# A helical minibinder against a peptidyl-prolyl isomerase

A tryptophan, presenting its broad indole ring from a helix, was the landmark of this site on a peptidyl-prolyl cis-trans isomerase. The site also included a loop with adjacent acidic residues, hydrophobic side chains on strands, and several basic and polar groups.

The target sequence was: MEQYTADGYRVAEPLSEARTTSFRRADEVLAPGKDYRAVLETSKGRIVVDLFQDDAPRTVNNFVFLARHRFYDGVVFHRVLEDFMAQTGDPTGTGRGGPGYTFGDETDNGRRHDGKGVLSMANAGPDTNGSQFFITFTATPWLDGKHTVFGRVLEGEAVLDALQRVDPSRGARVQPDTLERVYILESL

The starting binder, 86 residues long, was: PTDEERQEIIKHMKQLFQNRVNKDKKAIKTEGKEKANEKIKIGEEGLIGMVEHAYMNGVITEEDKDNLILEVKKKALKLLIELALK

A model of the two together, with the target as the first chain:
Amino acid sequence: MEQYTADGYRVAEPLSEARTTSFRRADEVLAPGKDYRAVLETSKGRIVVDLFQDDAPRTVNNFVFLARHRFYDGVVFHRVLEDFMAQTGDPTGTGRGGPGYTFGDETDNGRRHDGKGVLSMANAGPDTNGSQFFITFTATPWLDGKHTVFGRVLEGEAVLDALQRVDPSRGARVQPDTLERVYILESL
Amino acid sequence: PTDEERQEIIKHMKQLFQNRVNKDKKAIKTEGKEKANEKIKIGEEGLIGMVEHAYMNGVITEEDKDNLILEVKKKALKLLIELALK
């Protein structure tokens, strides 16, 4: 964590001492003119991501809000499909949970699912974003315009390769990996 | 999507299938039978999941889904047979 301070970022303080997993809406938490990153501490290691606050401001605000409320603490990577993507961010671990609200897409911003390490919102159709997101293992261009791209991996691609593959639709049960903590980095 | 856009999506997925086959053939040559077997099965499951996801998002038809899944299963079966004969 202290190494990120030297890189021109500070760790944003938690907004809750206890984990909170249900809200009516995301409060505005992004400061104007700041750049944001996140550190995803997983059971297989650390992933550092850049967040596209200028291209997907509502989506990045939502992610930062939830992370600072410790919403993602201990959630599982409930759907990890080889050659496709890893999905997480559901506090119930079922694929059906969210933060208690939905919000609109931000897909008309020039960002695309154009390679490995793209962060994008899972949904149940147009304008149904909640808390679930995925990280791609390959380009998935058929998702462009249907899922909001809001970030990209800067460090930790090897962690993506190490995540336990899990397909909940196939009945076989393995112990999924966890997203243990998300720290938000704000530029100084 | 248009018929042309749908066909381009299918073409992209088939390239990913071939990329998986190439990886699995390398594993058959370089790894133990148990590990190669597991990689082939995990890869098959991932590609099927990708196809099912695309269908559920309305980007391919049910016929496209069924045909693509059959292709993945046939390719995986062929690789498992090659492994068993090693």

In the starting model, binder I9, H12 and M13 from the first helix, M50 from the second and V59 from a loop gathered around that tryptophan, target W142. Binder R20 formed salt bridges with E82 and D83 of the target's acidic loop, and binder K23 also paired with D83. Along the binder's second helix, I42 lay against target E82 and R165, E45 and E52 met target R170, and M50 and H53 covered target F84.

All structures and outcomes described here were computed from predicted models of the interface, and none was measured. Each mutant was made from the running best, initially the starting design, and compared with it.

## The first helix and the acidic loop

The double mutant L16K, I48M was predicted to bind far less strongly than the running best. Binder L16 had grazed target T138 and W142, and binder I48 had only brushed target R170, yet the mutant could not be placed reliably on the target. A charged lysine may have been poorly suited to the hydrophobic surroundings of the tryptophan, although neither mutation was tested alone.

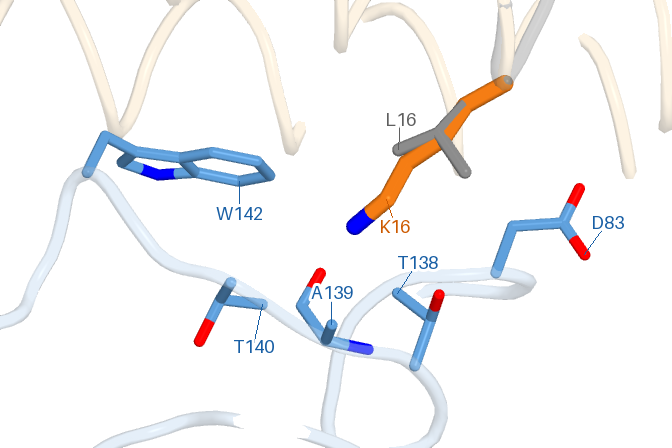
L16K is overlaid on the earlier design's pose near target T138 and W142, with the old side chain gray, the new one orange and target residues blue. Here and below, any dashes link polar atoms that lie close in one sampled model; the text follows the consensus of the predictions, so the two can differ.

With I9A, R20H, E45G and I48P, the binder's modelled hold loosened greatly. The original side chains had touched target W142 (from I9), E82 and D83 (from R20) and R170 (from E45 and, marginally, I48), and no dependable complex emerged without them. Histidine is shorter than arginine and mostly neutral, while glycine and proline tend to destabilize helices, so several causes were plausible.

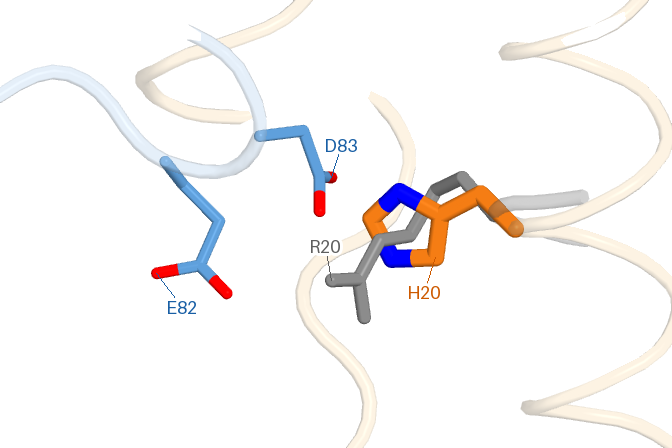
Binder mutation R20H is shown beside target E82 and D83.

When L16R, R20V, I42Y and E45I were introduced, the computed verdict was severe impairment. The binding arrangement became uncertain, leaving no new contacts to interpret. Valine could not have kept the salt bridges of binder R20, and position 16 again carried a charge near target W142. The changes at binder I42 and E45, formerly against target E82, R165 and R170, may also have contributed.

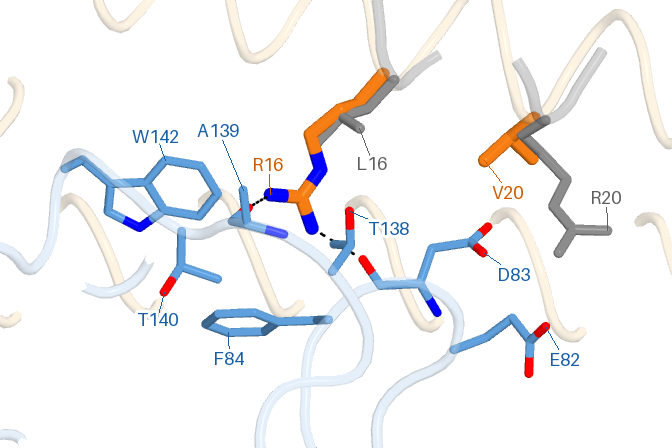
Binder mutations L16R and R20V are shown with target E82, D83, F84, T138 and W142.

R20Y alone brought a large predicted impairment. Exchanging this one side chain was enough to leave the binder without a credible position on the target. Tyrosine is bulky and can form hydrogen bonds, but has no positive charge to offer target E82 and D83, which suggested that the arginine's salt bridges anchored the complex.

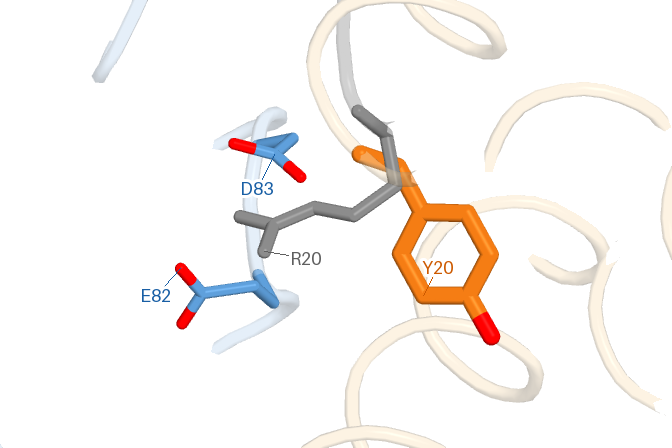
Binder mutation R20Y is shown next to target E82 and D83.

The L47H mutant was predicted to bind far more strongly than the running best. On the binder's second helix, leucine had made only glancing contact with target E82 and D83, whereas histidine rested against D83 and hydrogen-bonded to it. A polar ring probably suited these carboxylates better than a hydrocarbon did. Binder K23 lost its salt bridge to D83, but binder R20 now packed against E82, and binder N57 gained a backbone hydrogen bond with target K146. L47H was carried forward.

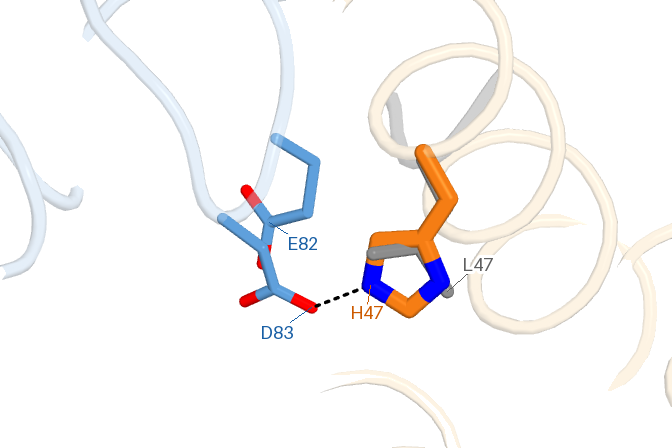
Binder mutation L47H is shown with target E82 and D83.

## Around the tryptophan and the target's strands

With H12Y, M13K, G43K and M50R, the predicted grip weakened sharply, and the model settled on no trustworthy placement. Binder H12, M13 and M50 had all touched target W142, with H12 also on P141 and M50 on F84, while binder G43 had sat just within reach of target E82. Turning both methionines into charged residues probably spoiled the hydrophobic cover over the aromatic rings, though the effects of the four mutations could not be separated.

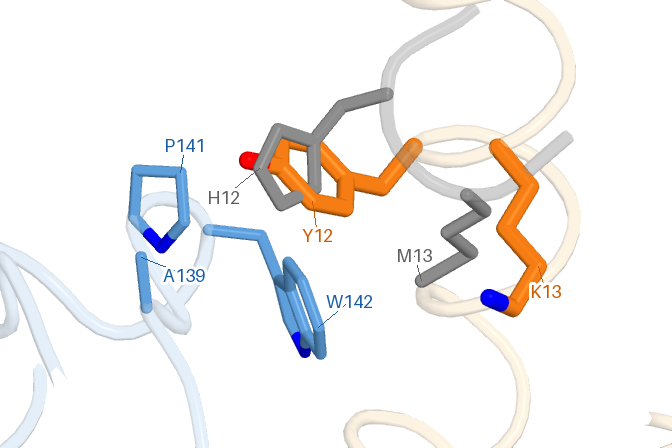
Binder mutations H12Y and M13K are shown near target A139, P141 and W142.

Introducing I9K and R20E led to a verdict of greatly impaired binding in the computation. No reliable complex remained to compare with the old one, in which binder I9 had lain on target W142 and binder R20 had bridged target E82 and D83. Glutamate would be expected to repel that acidic pair, and lysine may have been a poor substitute for isoleucine against the indole.

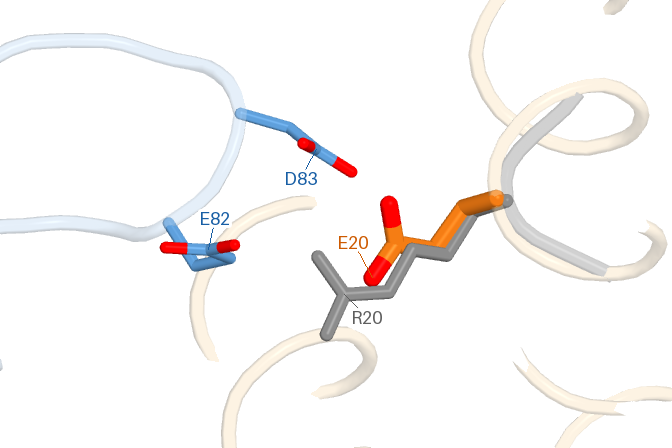
Binder mutation R20E is overlaid on the earlier design's pose beside target E82 and D83.

For R20Q with M50E, the forecast was a large loss of binding. This mutant also lacked a well-defined position on the target. Glutamine kept polarity at binder position 20 but gave up the charge facing target E82 and D83. Glutamate put a carboxylate where methionine had covered target F84 and W142, and either change might have been costly.

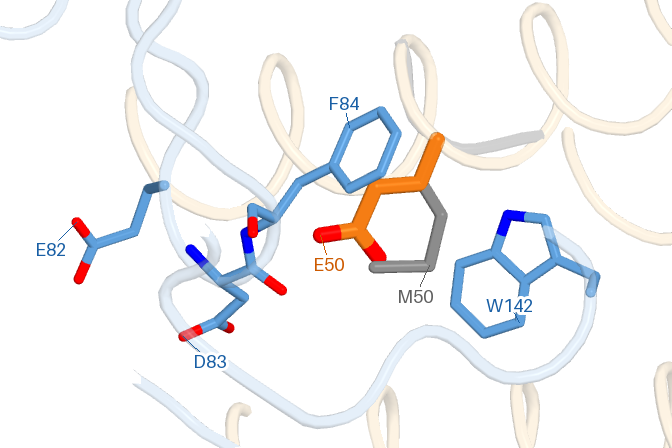
Binder mutation M50E is overlaid on the earlier design's pose among target E82, D83, F84 and W142.

The M13F, G49D mutant bound much less strongly than the running best, according to the model. Binder F13 lay against target W142 as methionine had. Binder G49 had skimmed target R79, L81 and F84, while the new aspartate pressed on L81 and approached the like charge of target D167, as did binder E45. Binder H12 and M50 gained contacts with target A139 and D83, respectively, and binder H53 left target L143. Charge repulsion was a plausible cause, but the phenylalanine could not be excluded.

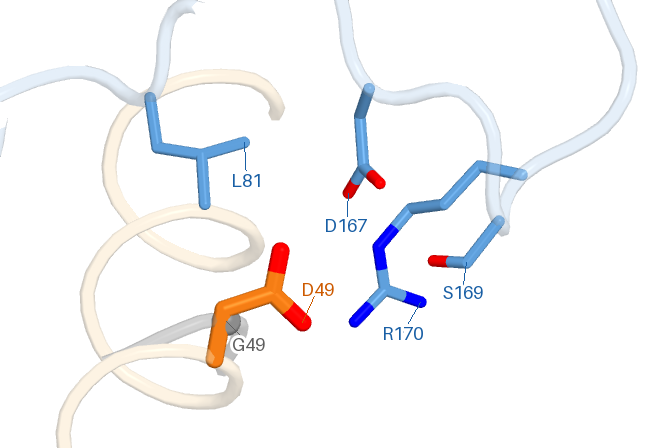
Binder mutation G49D is shown with target L81, D167, S169 and R170.

## The second helix and the target's loops

With G49Y and N57W, the computed hold slackened greatly. Binder Y49 packed against target R79, L81 and F84, which glycine had scarcely reached. Binder W57 lay on target G125, K146 and H147, but without the earlier backbone hydrogen bond to K146. Binder A54 met target W142, binder E45 neared target D167, and binder H53 lost both target F84 and L143. The large rings may have made their own contacts by shifting the helix out of place.

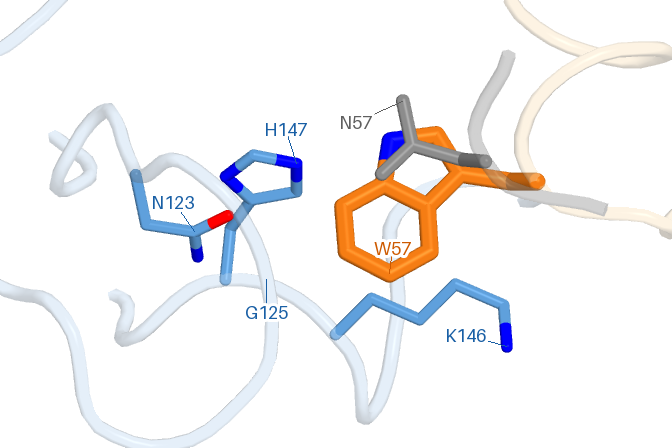
Binder mutation N57W is shown among target N123, G125, K146 and H147.

When G43H was introduced alone, the predicted result was again severe impairment. Histidine packed against target E82, which glycine had hardly touched, while binder R20 lost its own packing there. A salt bridge from binder E45 to target R170 and the contact of binder H53 with target L143 also disappeared. The glycine had apparently left room that the acidic loop and the arginine needed.

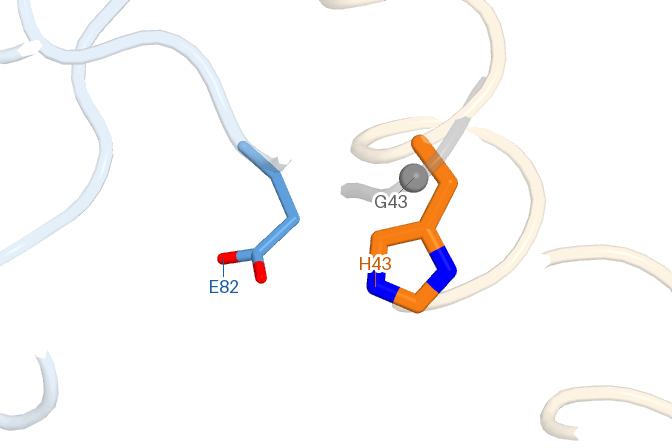
Binder mutation G43H is shown beside target E82.

D3E with N57D gave a predicted improvement. Binder position 3 had no persistent target contact before or after. Binder D57 kept the backbone hydrogen bond with target K146 and added packing and a hydrogen bond to target H147. Binder H53 also hydrogen-bonded to H147, though it lost target L143, and binder L16 settled against target W142. The contacts pointed to position 57 as the likelier source of the gain, without isolating it. Both mutations joined L47H in the running best.

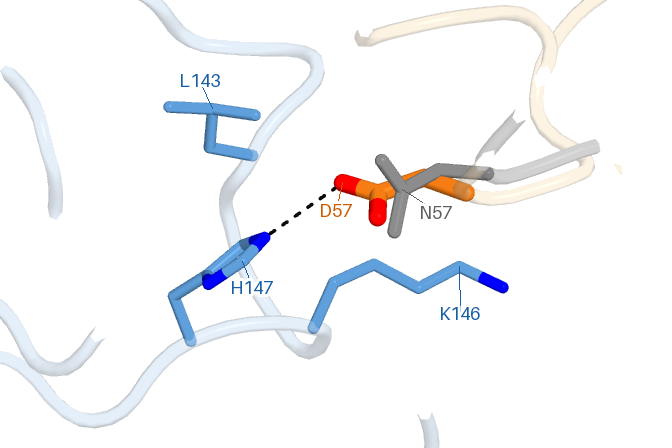
Binder mutation N57D is shown with target L143, K146 and H147.

The K26E, N37K mutant was expected to bind about as strongly as the running best. Neither binder position made lasting contact with the target in either form, which probably explained why the changes in charge mattered so little. The mutations were not retained.

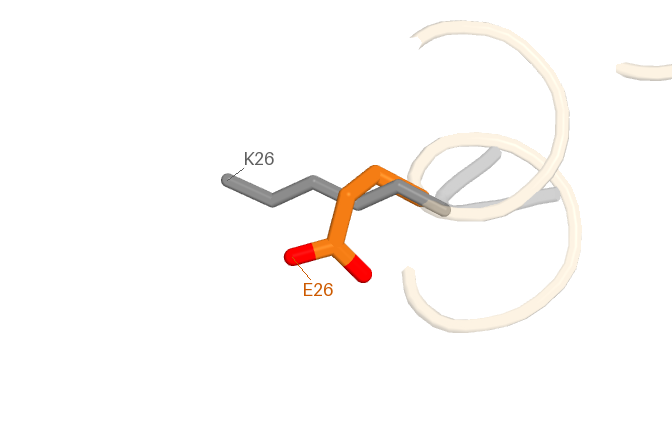
Binder mutation K26E is shown, with no target residue near enough to draw.

With G46K, the modelled hold became far weaker. Binder G46 had lightly touched target L81, E82 and F84, and the lysine mutant could not be positioned with any certainty. Although the nearby glutamate might have attracted a positive charge, there was probably too little space for a long side chain.

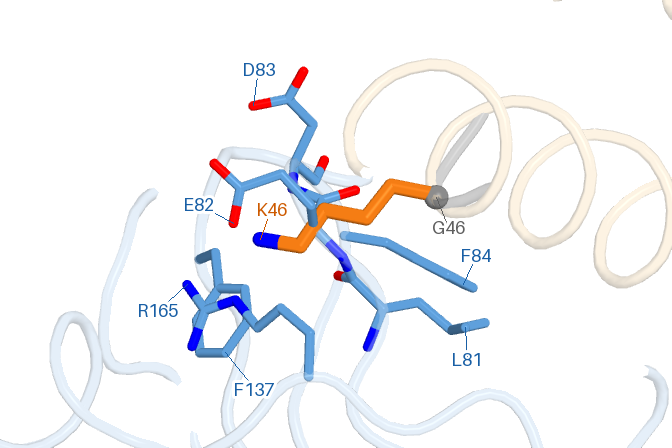
Binder mutation G46K is overlaid on the earlier design's pose near target L81, E82, F84, F137 and R165.

When N37K was introduced by itself, the computed verdict was essentially no change. Neither asparagine nor lysine engaged the target steadily from this binder position, in agreement with the earlier double mutant. The running best kept N37.

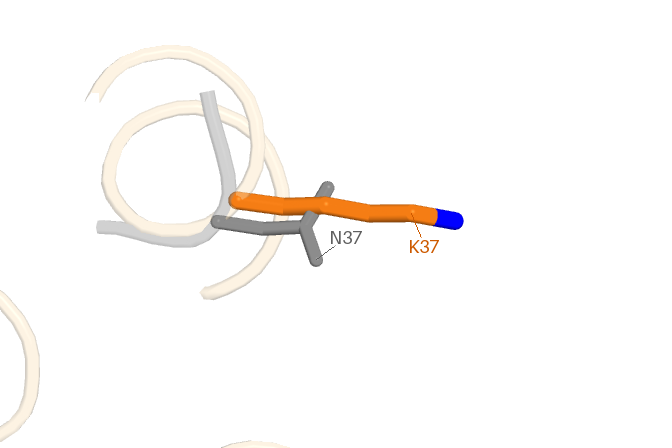
Binder mutation N37K is shown, with no target residue within drawing range.

## Where both helices meet the tryptophan

L16F, R20K, M50V and A54L together produced a large predicted impairment, with no convincing bound arrangement. Binder L16 and M50 had packed against target W142, M50 also against F84, and binder A54 had just reached the tryptophan. The replacements were hydrophobic but differently shaped, and may have fitted poorly. Lysine kept the charge of binder R20 but lacked its forked guanidinium group for engaging target E82 and D83. Whether lysine alone would have served remained unknown.

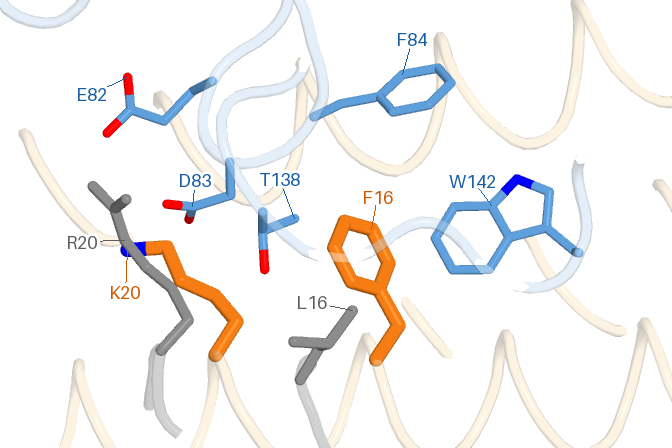
Binder mutations L16F and R20K are shown with target E82, D83, F84, T138 and W142.

The mutant combining L16M, E45R, A54G and D57Q was predicted to bind more strongly than the running best. Binder M16 preserved the packing on target W142, G54 gave up alanine's faint contact with it, and binder V59 regained the contact it had made there at the start. Binder E45 had rested on target R170 close to the like charge of D167, whereas R45 only brushed these residues and target L81, presumably relieving a repulsion. Binder Q57 kept the backbone hydrogen bond with target K146 and the packing on H147, but exchanged the hydrogen bond to H147 for one to target N123. No single mutation could be credited, and all four were kept.

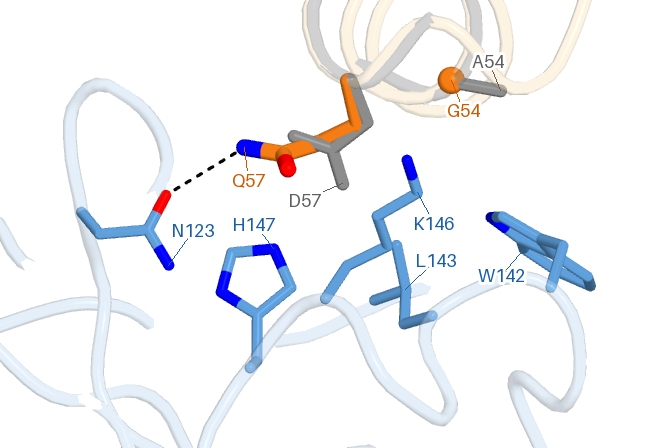
Binder mutations D57Q and A54G are shown with target N123, W142, K146 and H147.

## The interface as a whole

This last mutant was the best design overall, and was predicted to bind far better than the start, with a confidently modelled interface. It differed from the starting binder by D3E, L16M, E45R, L47H, A54G and N57Q.

Its sequence was: PTEEERQEIIKHMKQMFQNRVNKDKKAIKTEGKEKANEKIKIGERGHIGMVEHGYMQGVITEEDKDNLILEVKKKALKLLIELALK

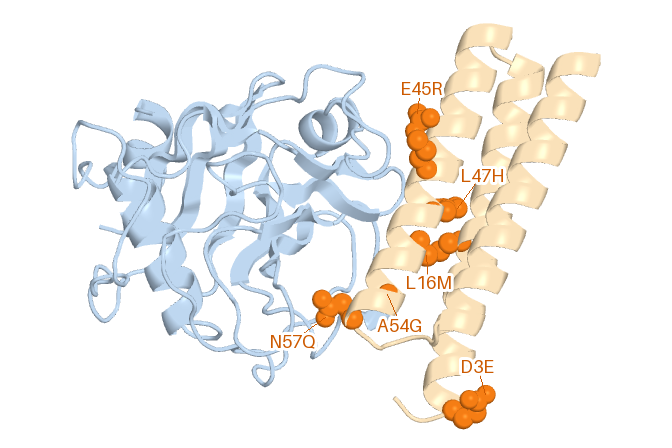
The whole final complex is shown with the target pale blue, the binder pale orange and the side chains that differ from the start as orange spheres.

The predictions favored a largely hydrophobic cradle for target W142, built from binder I9, H12, M13, M50, V59 and leucine or methionine at 16. Binder M50 and H53 extended it over target F84, and in the final model H53 also touched target L143 and hydrogen-bonded to R79 and H147. At the target's acidic loop, the predictions favored arginine at binder position 20 and histidine at 47, both supported by single mutants, with I42 packed alongside. At binder position 57, they favored a polar side chain, aspartate or glutamine, able to hydrogen-bond to target H147 or N123 while the backbone bond with K146 persisted.

The predictions disfavored replacing binder R20, or putting large side chains in place of binder G43 and G46. On the weaker evidence of combined mutations, they also favored keeping binder G49, avoiding charges at binder positions 9, 13, 16 and 50, and keeping acidic side chains away from target D167.